# Nanobody substitutions against a Chamaesiphon HPt domain-containing protein

Target sequence: MNDLIDIDWEQLHQVSEDDPEFELELLNMLAEDVKVHITDLRQAVIDRDVVAIAHEAHYIKGASANVGIVSITALAKQIEQLAKEQPTANTAPLVEQMEIDLGRLETYLASKN

Starting nanobody binder, numbered sequentially along the chain: EVQLVESGGGLVQPGRSLTLSCAASGFIDSIVEIGWYRQAPGKQRELVAAIGRKTIRYADSVKGRFTISRDNAKNSIYLQMNSLRPEDTALYYCAALLIIPPERYWGQGTQVTVSS

Computed backbone of the complex, before any changes:
């Protein structure tokens, strides 16, 4: 039973101009950039650094939304809202789900030799 | 912010060659693809050639005649146009794609005219 990452394919095709090889390049570059920022977000959660949590979530939200990666965008939006409005909330489970969704994207990209 | 400056356009005879240059400045590390588009009178703007980090794309109409290349030391791309035809007549634009935000930034264009 496989869960698939939810991608806004219409937006991605528009940015890639319907070039499949270029589209994979864009997704790989986004995945690499988002992975770095998710690592920083996880550390901010461990440190209970609410300001850093909000900043990293805001960045991830913007980056993933611009390419149409819906699931990571939604999680980043939730984490950002919690950090600003309920700073004692435990966002670790949301970061864990974000890491799972990134892993699914990476598995998909690896399958597209 | 990215700024693009094209050069190298002109009037040439059919069968001859021309090299276009595009120099990029500003936040160029954010560029994910840079290339050439053209717009002929009465037609829509179309891709000619583009170079990304791992991909190179050509329009079918120029494949085998045009070559795109990049000089990272000069932050420039070049379009070598061989065996030019009258249908290659167009305004040629350099364009750079950034993904954050996902926008293409355009130069002002350089005119290429191929006529006998």
């Amino acid at each position: 039973m496989n869960d698939l990452i939810d991608i806004d394919w219409e937006q991605l095709h528009q940015v890639s101009e319907d070039d499949p090889e270029f589209e994979l390049e864009l997704l790989n570059m986004l995945a690499e950039d988002v992975k770095v920022h998710i690592t920083d977000l996880r550390q901010a959660v461990i440190d209970r650094d609410v300001v850093a949590i909000a900043h990293e979530a805001h960045y991830i939200k913007g980056a993933s939304a611009n390419v149409g990666i819906v699931s990571i965008t939604a999680l980043a939006k939730q984490i950002e809202q919690l950090a600003k409005e309920q700073p004692t909330a435990n966002t670790a489970p949301l970061v864990e789900q974000m890491e799972i969704d990134l892993g699914r994207l990476e598995t998909y990209l690896a399958s597209k030799n | 912010e990215v700024q693009l400056v094209e050069s190298g356009g002109g009037l040439v005879q059919p069968g001859r060659s021309l090299t276009l240059s595009c120099a990029a400045s500003g936040f160029i590390d954010s560029i994910v693809e840079i290339g050439w588009y053209r717009q002929a009178p009465g037609k829509q703007r179309e891709l000619v050639a583009a170079i990304g980090r791992k991909t190179i794309r050509y329009a079918d109409s120029v494949k085998g005649r045009f070559t795109i290349s990049r000089d990272n030391a000069k932050n420039s791309i070049y379009l070598q146009m061989n065996s030019l035809r009258p249908e290659d007549t167009a305004l040629y634009y350099c364009a750079a794609l950034l993904i954050i935000p996902p926008e293409r930034y355009w130069g002002q264009g350089t005119q290429v005219t191929v006529s006998s």

Every structure and every effect on binding below comes from computation, not experiment.

## Mutant 1

Problem: Would Pro102Leu, in the binder's CDR3, disrupt binding to the target?

Solution: No, predicted binding looks undisturbed. Proline rests against target Asn66. Leucine keeps that contact and reaches target Val15 and Leu30, while binder Ile100 meets target Tyr59. The added hydrophobic contact brings no evident advantage, so the start remains the working design.

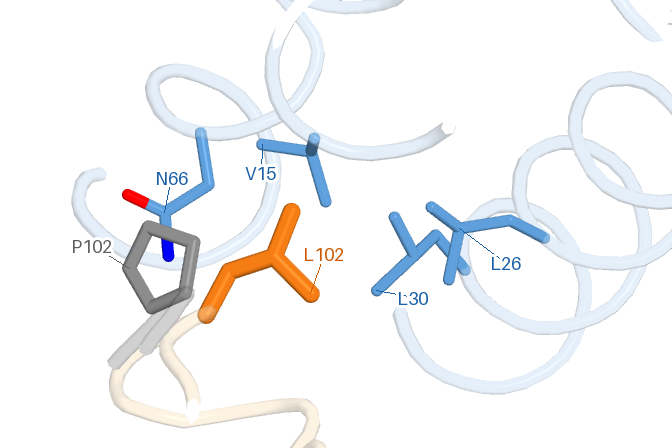
Pro102Leu near target Val15, Leu30 and Asn66, with the old side chain gray, the new one orange and target residues blue. These views use one predicted model apiece and draw its polar contacts as dashes; some don't hold up in repeat predictions, and the text doesn't count them.

## Mutant 2

Problem: Is complex formation favoured or disfavoured by Gly52Lys in CDR2 with Leu97Ile and Pro101Ala in CDR3?

Solution: Strongly disfavoured in the prediction, which finds no reliable binding arrangement. In the working design, Gly52 grazes target Glu25, Leu97 lies against target Phe22, and Pro101 brushes target Asn66. Lysine may not fit where glycine sits, or isoleucine's earlier branching may spoil the aromatic contact. None is kept.

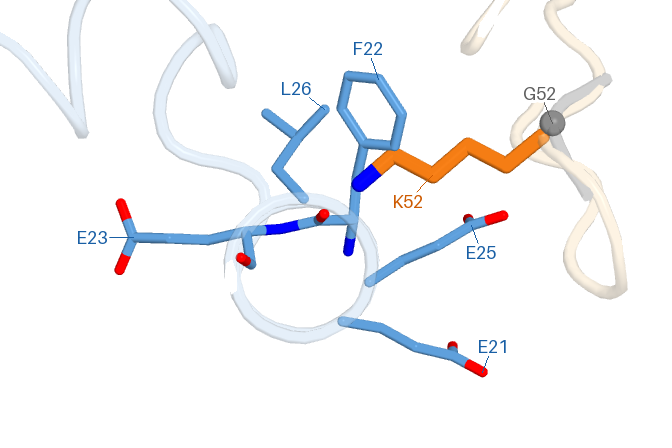
Gly52Lys overlaid on the working design's pose, near target Phe22 and Glu25.

## Mutant 3

Problem: Do Arg53Lys and Arg57Tyr, both in CDR2, give the target a stronger partner than the working design?

Solution: No, a far weaker predicted partner, which cannot be placed reliably and is dropped. Binder Arg53 normally contacts target Met29 and bonds through its backbone to target Glu25. Binder Arg57 forms a salt bridge with target Glu17 and touches Asp19 and Phe22. Lysine preserves charge whereas tyrosine removes it, making position 57 the likelier culprit.

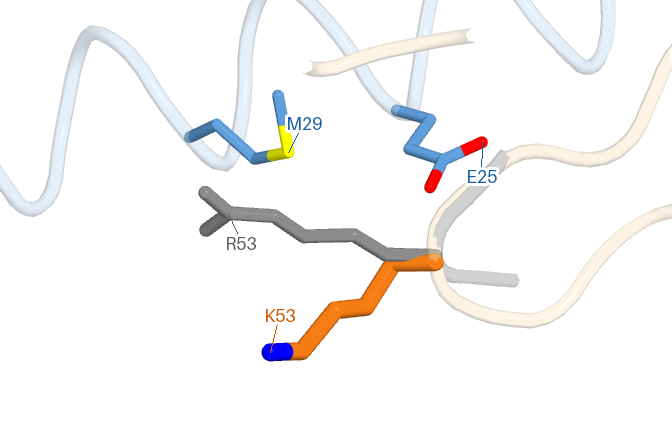
Arg53Lys overlaid on the working design's pose, near target Glu25 and Met29.

## Mutant 4

Problem: Is there any binding benefit from Arg53Tyr, Thr55Arg and Pro102Gln?

Solution: None. The set is a large predicted liability, yields no dependable complex and is discarded. In the working design's CDR2, Thr55 nestles against target Glu21 and Glu25, hydrogen-bonding to the latter. Arginine suits their charge but may be too long, though the other substitutions could also be responsible.

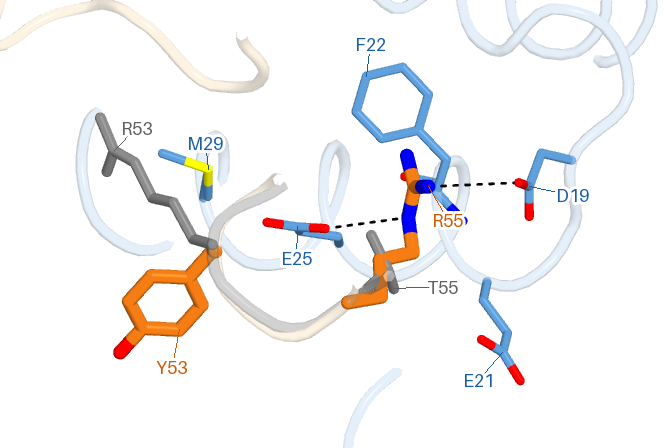
Thr55Arg and Arg53Tyr near target Glu21, Glu25 and Met29.

## Mutant 5

Problem: What does Pro101Glu in CDR3 do to the binder's affinity for the target?

Solution: It raises predicted affinity and joins the working design. Glutamate, like proline, only brushes target Asn66. However, binder Ile99 gains a backbone hydrogen bond to that asparagine, and binder Ile100 gains contact with target Tyr59. Removing proline's rigid ring may let the neighbouring residues settle better.

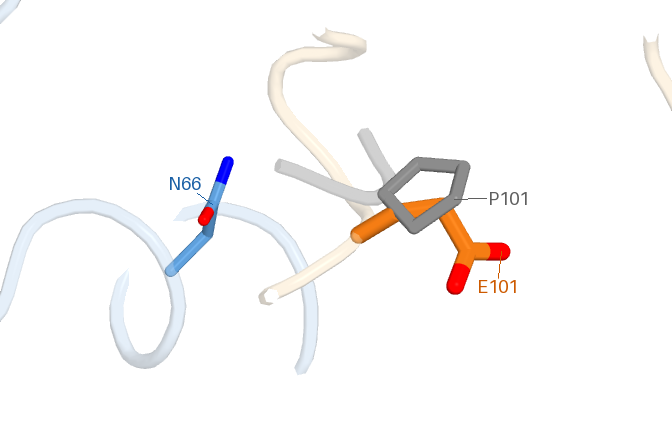
Pro101Glu beside target Asn66.

## Mutant 6

Problem: Would Gly52Asn, Arg53Thr and Arg57Gln disrupt binding to the target?

Solution: Yes, predicted binding is severely disrupted, with no trustworthy placement, and none is retained. CDR2 gives up the arginines that met target Met29 and Glu17, and adds a side chain near target Glu25. Losing positive charge opposite an acidic surface is a plausible cause.

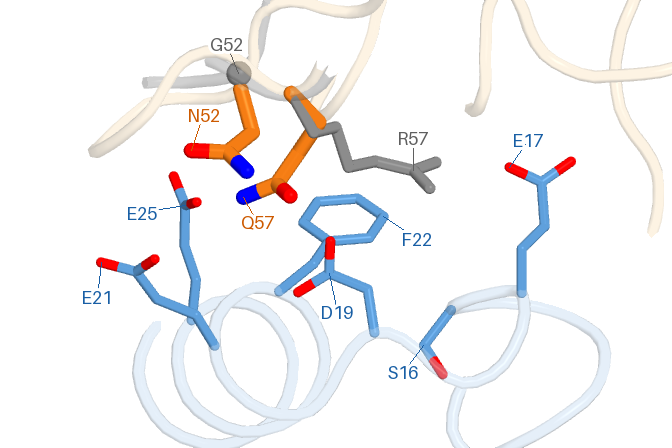
Arg57Gln and Gly52Asn overlaid on the working design's pose, near target Glu17, Asp19 and Glu25.

## Mutant 7

Problem: Is complex formation favoured or disfavoured by Arg57Gly alone?

Solution: Heavily disfavoured, according to the prediction, and no convincing complex emerges. Glycine cannot supply arginine's salt bridge to target Glu17 or its contacts with target Asp19 and Phe22, and may also loosen the backbone. This substitution is enough by itself to cause the collapse, so the binder keeps Arg57.

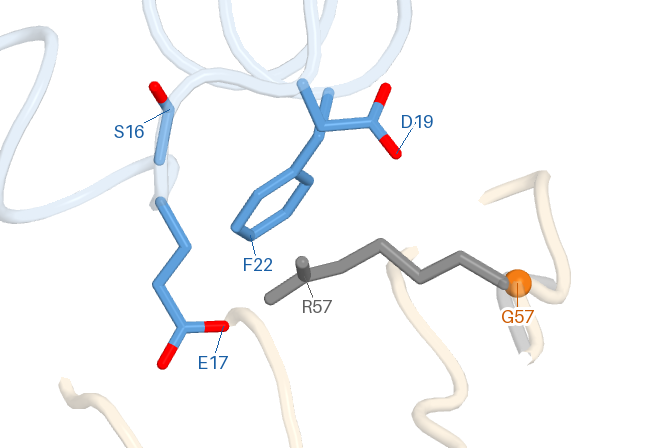
Arg57Gly overlaid on the working design's pose, near target Glu17, Asp19 and Phe22.

## Mutant 8

Problem: Does Ile100Met in CDR3 give the target a stronger partner than the working design?

Solution: No, a roughly equivalent one is predicted. Flexible methionine retains isoleucine's contact with target Tyr59 and adds Ala63, while binder Arg104 loses its packing against target Glu17. These changes may offset each other, and the working design keeps isoleucine.

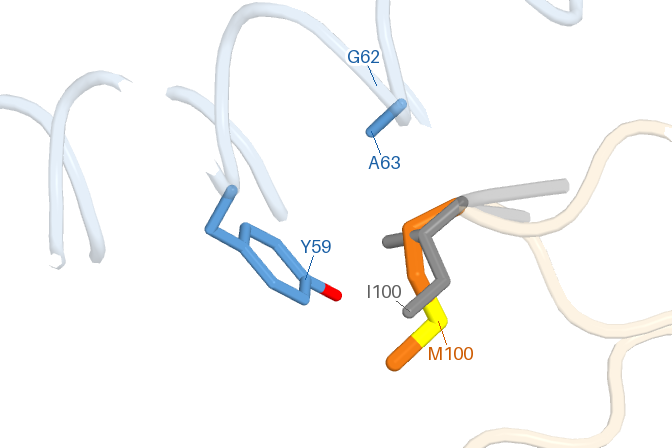
Ile100Met near target Tyr59, Gly62 and Ala63.

## Mutant 9

Problem: Does any binding benefit come from Arg53Val, Lys54Tyr and Arg104Tyr?

Solution: None. Predicted binding is far worse, the placement is uncertain, and the mutant is set aside. Binder residues 53 and 54 ordinarily hold target Glu25 through their backbones, which other amino acids could in principle do. In CDR3, Arg104 forms a salt bridge with target Glu17 and a hydrogen bond to the backbone of target Val15. Tyrosine cannot reproduce that charge pairing, which may contribute.

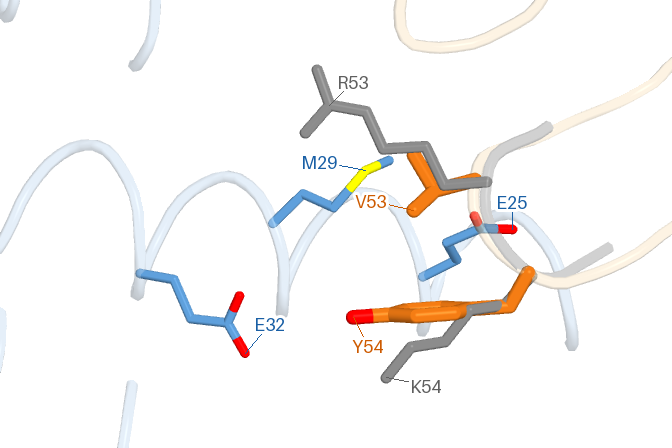
Lys54Tyr and Arg53Val overlaid on the working design's pose, near target Glu25, Met29 and Glu32.

## Mutant 10

Problem: What do Lys54Val, Arg57Gly and Pro102Lys do to affinity?

Solution: They sharply lower predicted affinity, leave no credible docking and are not adopted. Arg57Gly, which removes the salt bridge to target Glu17, is damaging alone and probably suffices here. Little can therefore be inferred about its companions.

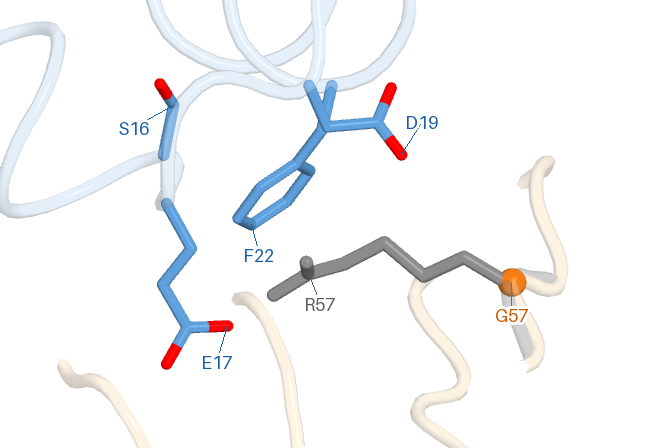
Arg57Gly superimposed on the working design's pose, beside target Ser16, Glu17 and Asp19.

## Mutant 11

Problem: Would Gly52Ala, Arg57Gly and Leu98Arg disrupt binding?

Solution: Yes, modelled binding suffers greatly, and no clear bound orientation remains. Leu98, in the binder's CDR3, has no consistent target contact to lose. An arginine there does not rescue a mutant missing the one that faces target Glu17, suggesting that the location of a charge matters. The working design stands.

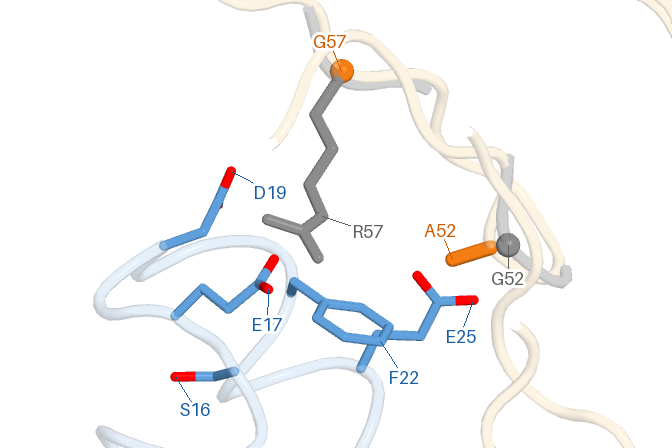
Arg57Gly and Gly52Ala overlaid on the working design's pose, near target Glu17, Phe22 and Glu25.

## Mutant 12

Problem: Is complex formation favoured or disfavoured by Arg57Gln with Ile100Tyr?

Solution: It is predicted to be strongly disfavoured, with no reliable geometry, and neither is kept. Glutamine can hydrogen-bond but lacks arginine's charge to complement target Glu17 and Asp19. Tyrosine may also crowd the spot where binder Ile100 meets target Tyr59. The effects cannot be separated.

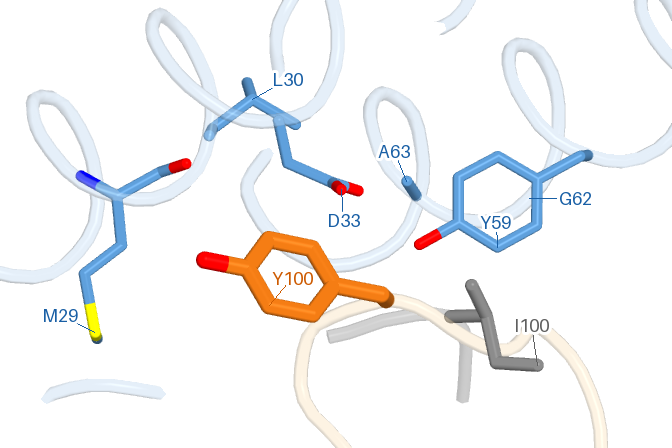
Ile100Tyr near target Tyr59, Gly62 and Ala63.

## Mutant 13

Problem: Do Glu33Ile in CDR1 and Ile99Lys and Ile100Trp in CDR3 give the target a stronger partner?

Solution: No, a much weaker one is expected, with no settled placement, so all are dropped. Replacing binder Glu33 removes a negative charge close to target Glu17, which ought to help. But binder Ile99 lies against hydrophobic target Leu30 and Val67, where burying lysine could be costly, and tryptophan may be too bulky beside target Tyr59.

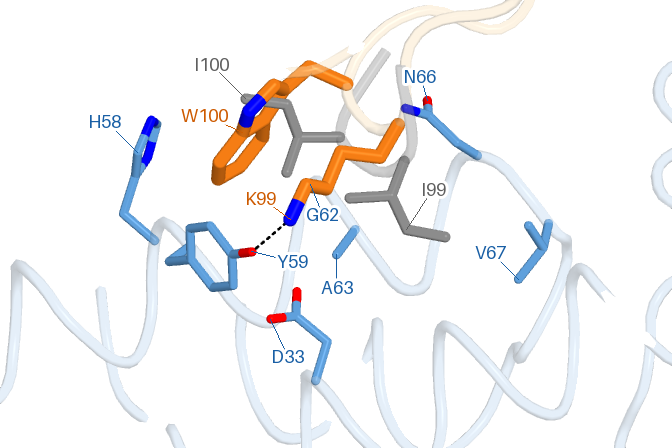
Ile99Lys and Ile100Trp near target Tyr59, Asn66 and Val67.

## Mutant 14

Problem: Is there any binding benefit from Glu33Arg with Pro102Lys?

Solution: Yes, a predicted benefit, and both enter the working design. Binder Arg33 keeps the contact with target Phe22 and trades the like-charge approach to Glu17 for a salt bridge with target Asp19. Binder Lys102 only skims target Gln11 and Asn66. Elsewhere, binder Val32 gains target Leu26, while binder Arg57 loses its Glu17 salt bridge and Phe22 contact. Charge reversal is an attractive explanation, although neither substitution is tested alone.

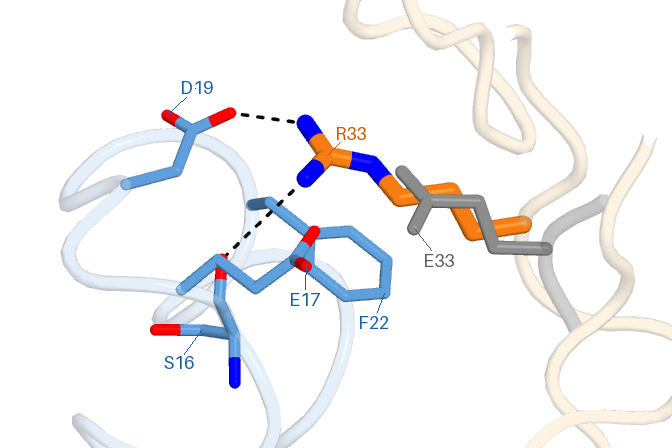
Glu33Arg near target Glu17, Asp19 and Phe22.

## Mutant 15

Problem: What do Val32Lys, Thr55Ser and Arg57Glu do to affinity?

Solution: They lower computed affinity steeply, leave the complex unresolved and are rejected. Lysine puts a charge where CDR1's Val32 touches hydrophobic target Leu26 and Met29. Serine trims a methyl group beside target Glu21 and Glu25, and glutamate brings like charge toward target Asp19. Any of these could hurt.

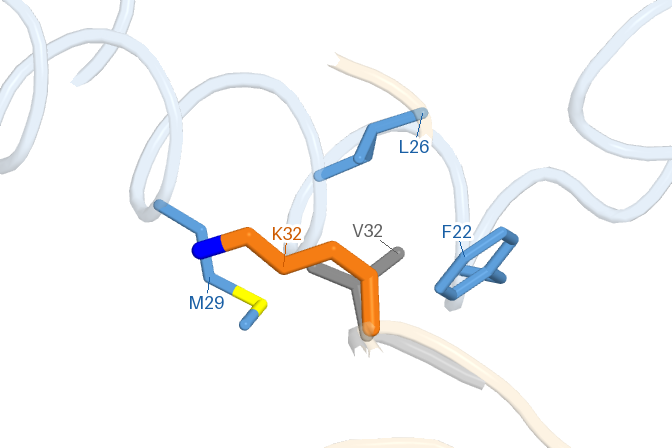
Val32Lys overlaid on the working design's pose, near target Phe22, Leu26 and Met29.

## Mutant 16

Problem: Would Thr55Lys, Arg57Asn and Lys102Gln disrupt binding?

Solution: Yes, severe disruption is predicted, without a dependable bound structure. Lysine may break threonine's close hydrogen bonding to target Glu25, while asparagine removes positive charge beside target Asp19. Binder Lys102 has only glancing contacts to lose. The working design is unchanged.

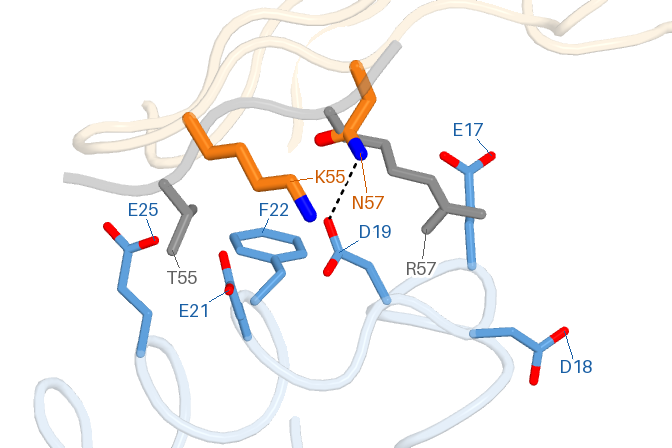
Thr55Lys and Arg57Asn near target Asp19, Glu21 and Glu25.

## Mutant 17

Problem: Is complex formation favoured or disfavoured by Val32Ile, Arg33Ile and Ile100Phe?

Solution: Greatly disfavoured in the prediction, which cannot position the binder with confidence. Isoleucine at 33 cannot form the salt bridge to target Asp19. The other substitutions add bulk, at 32 against target Leu26 and Met29 and at 100 against target Tyr59 and Ala63. Lost charge and crowding may both matter, and none is carried forward.

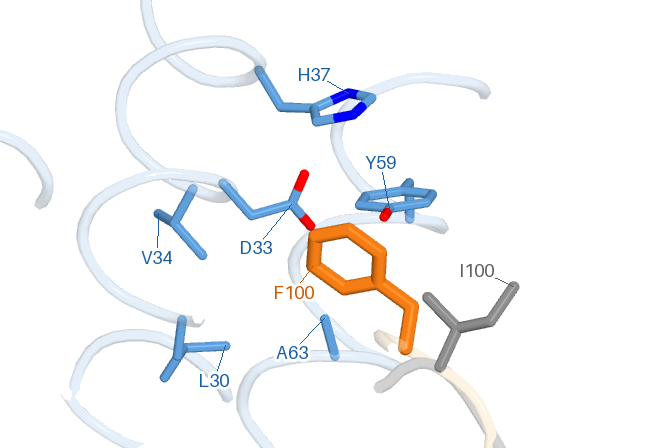
Ile100Phe overlaid on the working design's pose, near target Leu30, Tyr59 and Ala63.

## Mutant 18

Problem: Do Ile99Trp, Ile100Met and Lys102Ser give the target a stronger partner than the working design?

Solution: Yes, a stronger predicted partner, which becomes the working design. Binder Ile99 touches target Leu30 and bonds through its backbone to Asn66. Tryptophan instead spreads across target Leu26, Met29, Leu30, Asp33 and Val67, and hydrogen-bonds to Asp33. Binder Met100 adds target Gly62 to Tyr59 and Ala63, while Ser102 stays peripheral. Binder Val32 and Leu97 lose touch with target Leu26 and Val15, respectively.

Tryptophan's broad ring and NH group seem well suited to a hydrophobic patch with an acidic edge. Since Ile100Met alone is neutral in an earlier background, Ile99Trp is a plausible contributor, but the gain belongs to the set.

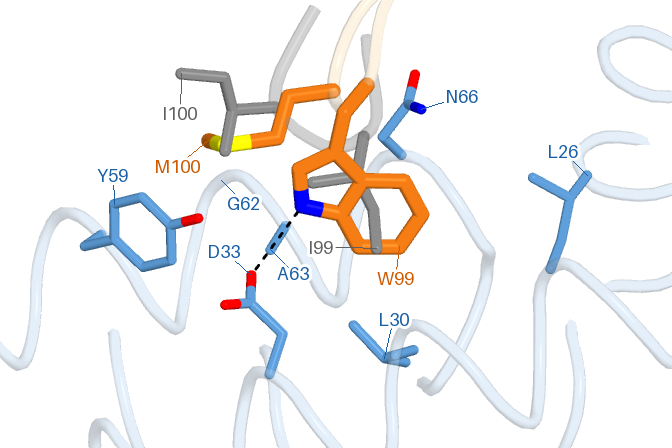
Ile99Trp and Ile100Met near target Leu26, Leu30, Asp33 and Tyr59.

## Mutant 19

Problem: Is there any binding benefit from Arg53Phe, Arg57Asn and Met100Tyr?

Solution: None. They are a large predicted liability and are not kept. Binder Phe53 preserves the contacts with target Glu25 and Met29. Binder Asn57 still touches target Asp19 but lacks arginine's hydrogen bond to the Glu17 backbone. Binder Tyr100 loses target Gly62 and gains a backbone hydrogen bond to Asn66, while binder Thr55 loses its packing against target Glu25. These modest shifts do not fully explain the drop; losing positive charge may add to it.

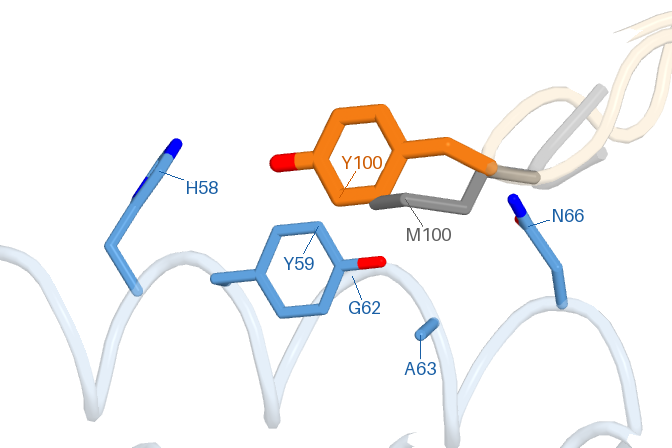
Met100Tyr near target Tyr59, Gly62, Ala63 and Asn66.

## What this target wants from a binder

The best design is mutant 18, predicted to bind far better than the start. Relative to that sequence, it carries Glu33Arg, Ile99Trp, Ile100Met, Pro101Glu and Pro102Ser.

Final sequence: EVQLVESGGGLVQPGRSLTLSCAASGFIDSIVRIGWYRQAPGKQRELVAAIGRKTIRYADSVKGRFTISRDNAKNSIYLQMNSLRPEDTALYYCAALLWMESERYWGQGTQVTVSS

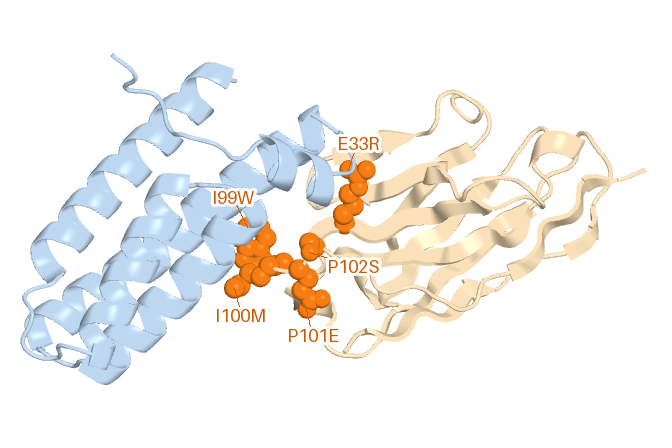
The final complex, with the target pale blue, the binder pale orange and side chains that differ from the start as orange spheres.

The predictions favour positive charge facing the target's acidic loop around Glu17 and Asp19. Binder Arg33, Arg57 and Arg104 supply it, supported by a hydrogen bond from framework Tyr37. Nearby, the backbone of binder residues 53 to 55 and the small hydroxyl-bearing side chain of Thr55 hold target Glu25.

Against the target's helices, they favour hydrophobic binder side chains: Val32 on target Met29, Leu97 on target Phe22, Trp99 across the patch around target Leu30, and methionine or isoleucine at 100 beside target Tyr59. Glutamate is preferred to proline at binder position 101, while 102 accommodates varied residues.

The clearest change to avoid is stripping away binder Arg57. Replacing Arg53, putting long basic residues at 55, lysine at 32 or 99, or aromatic rings at 100, and enlarging Gly52 also accompany poor predictions, though only in combination with other substitutions.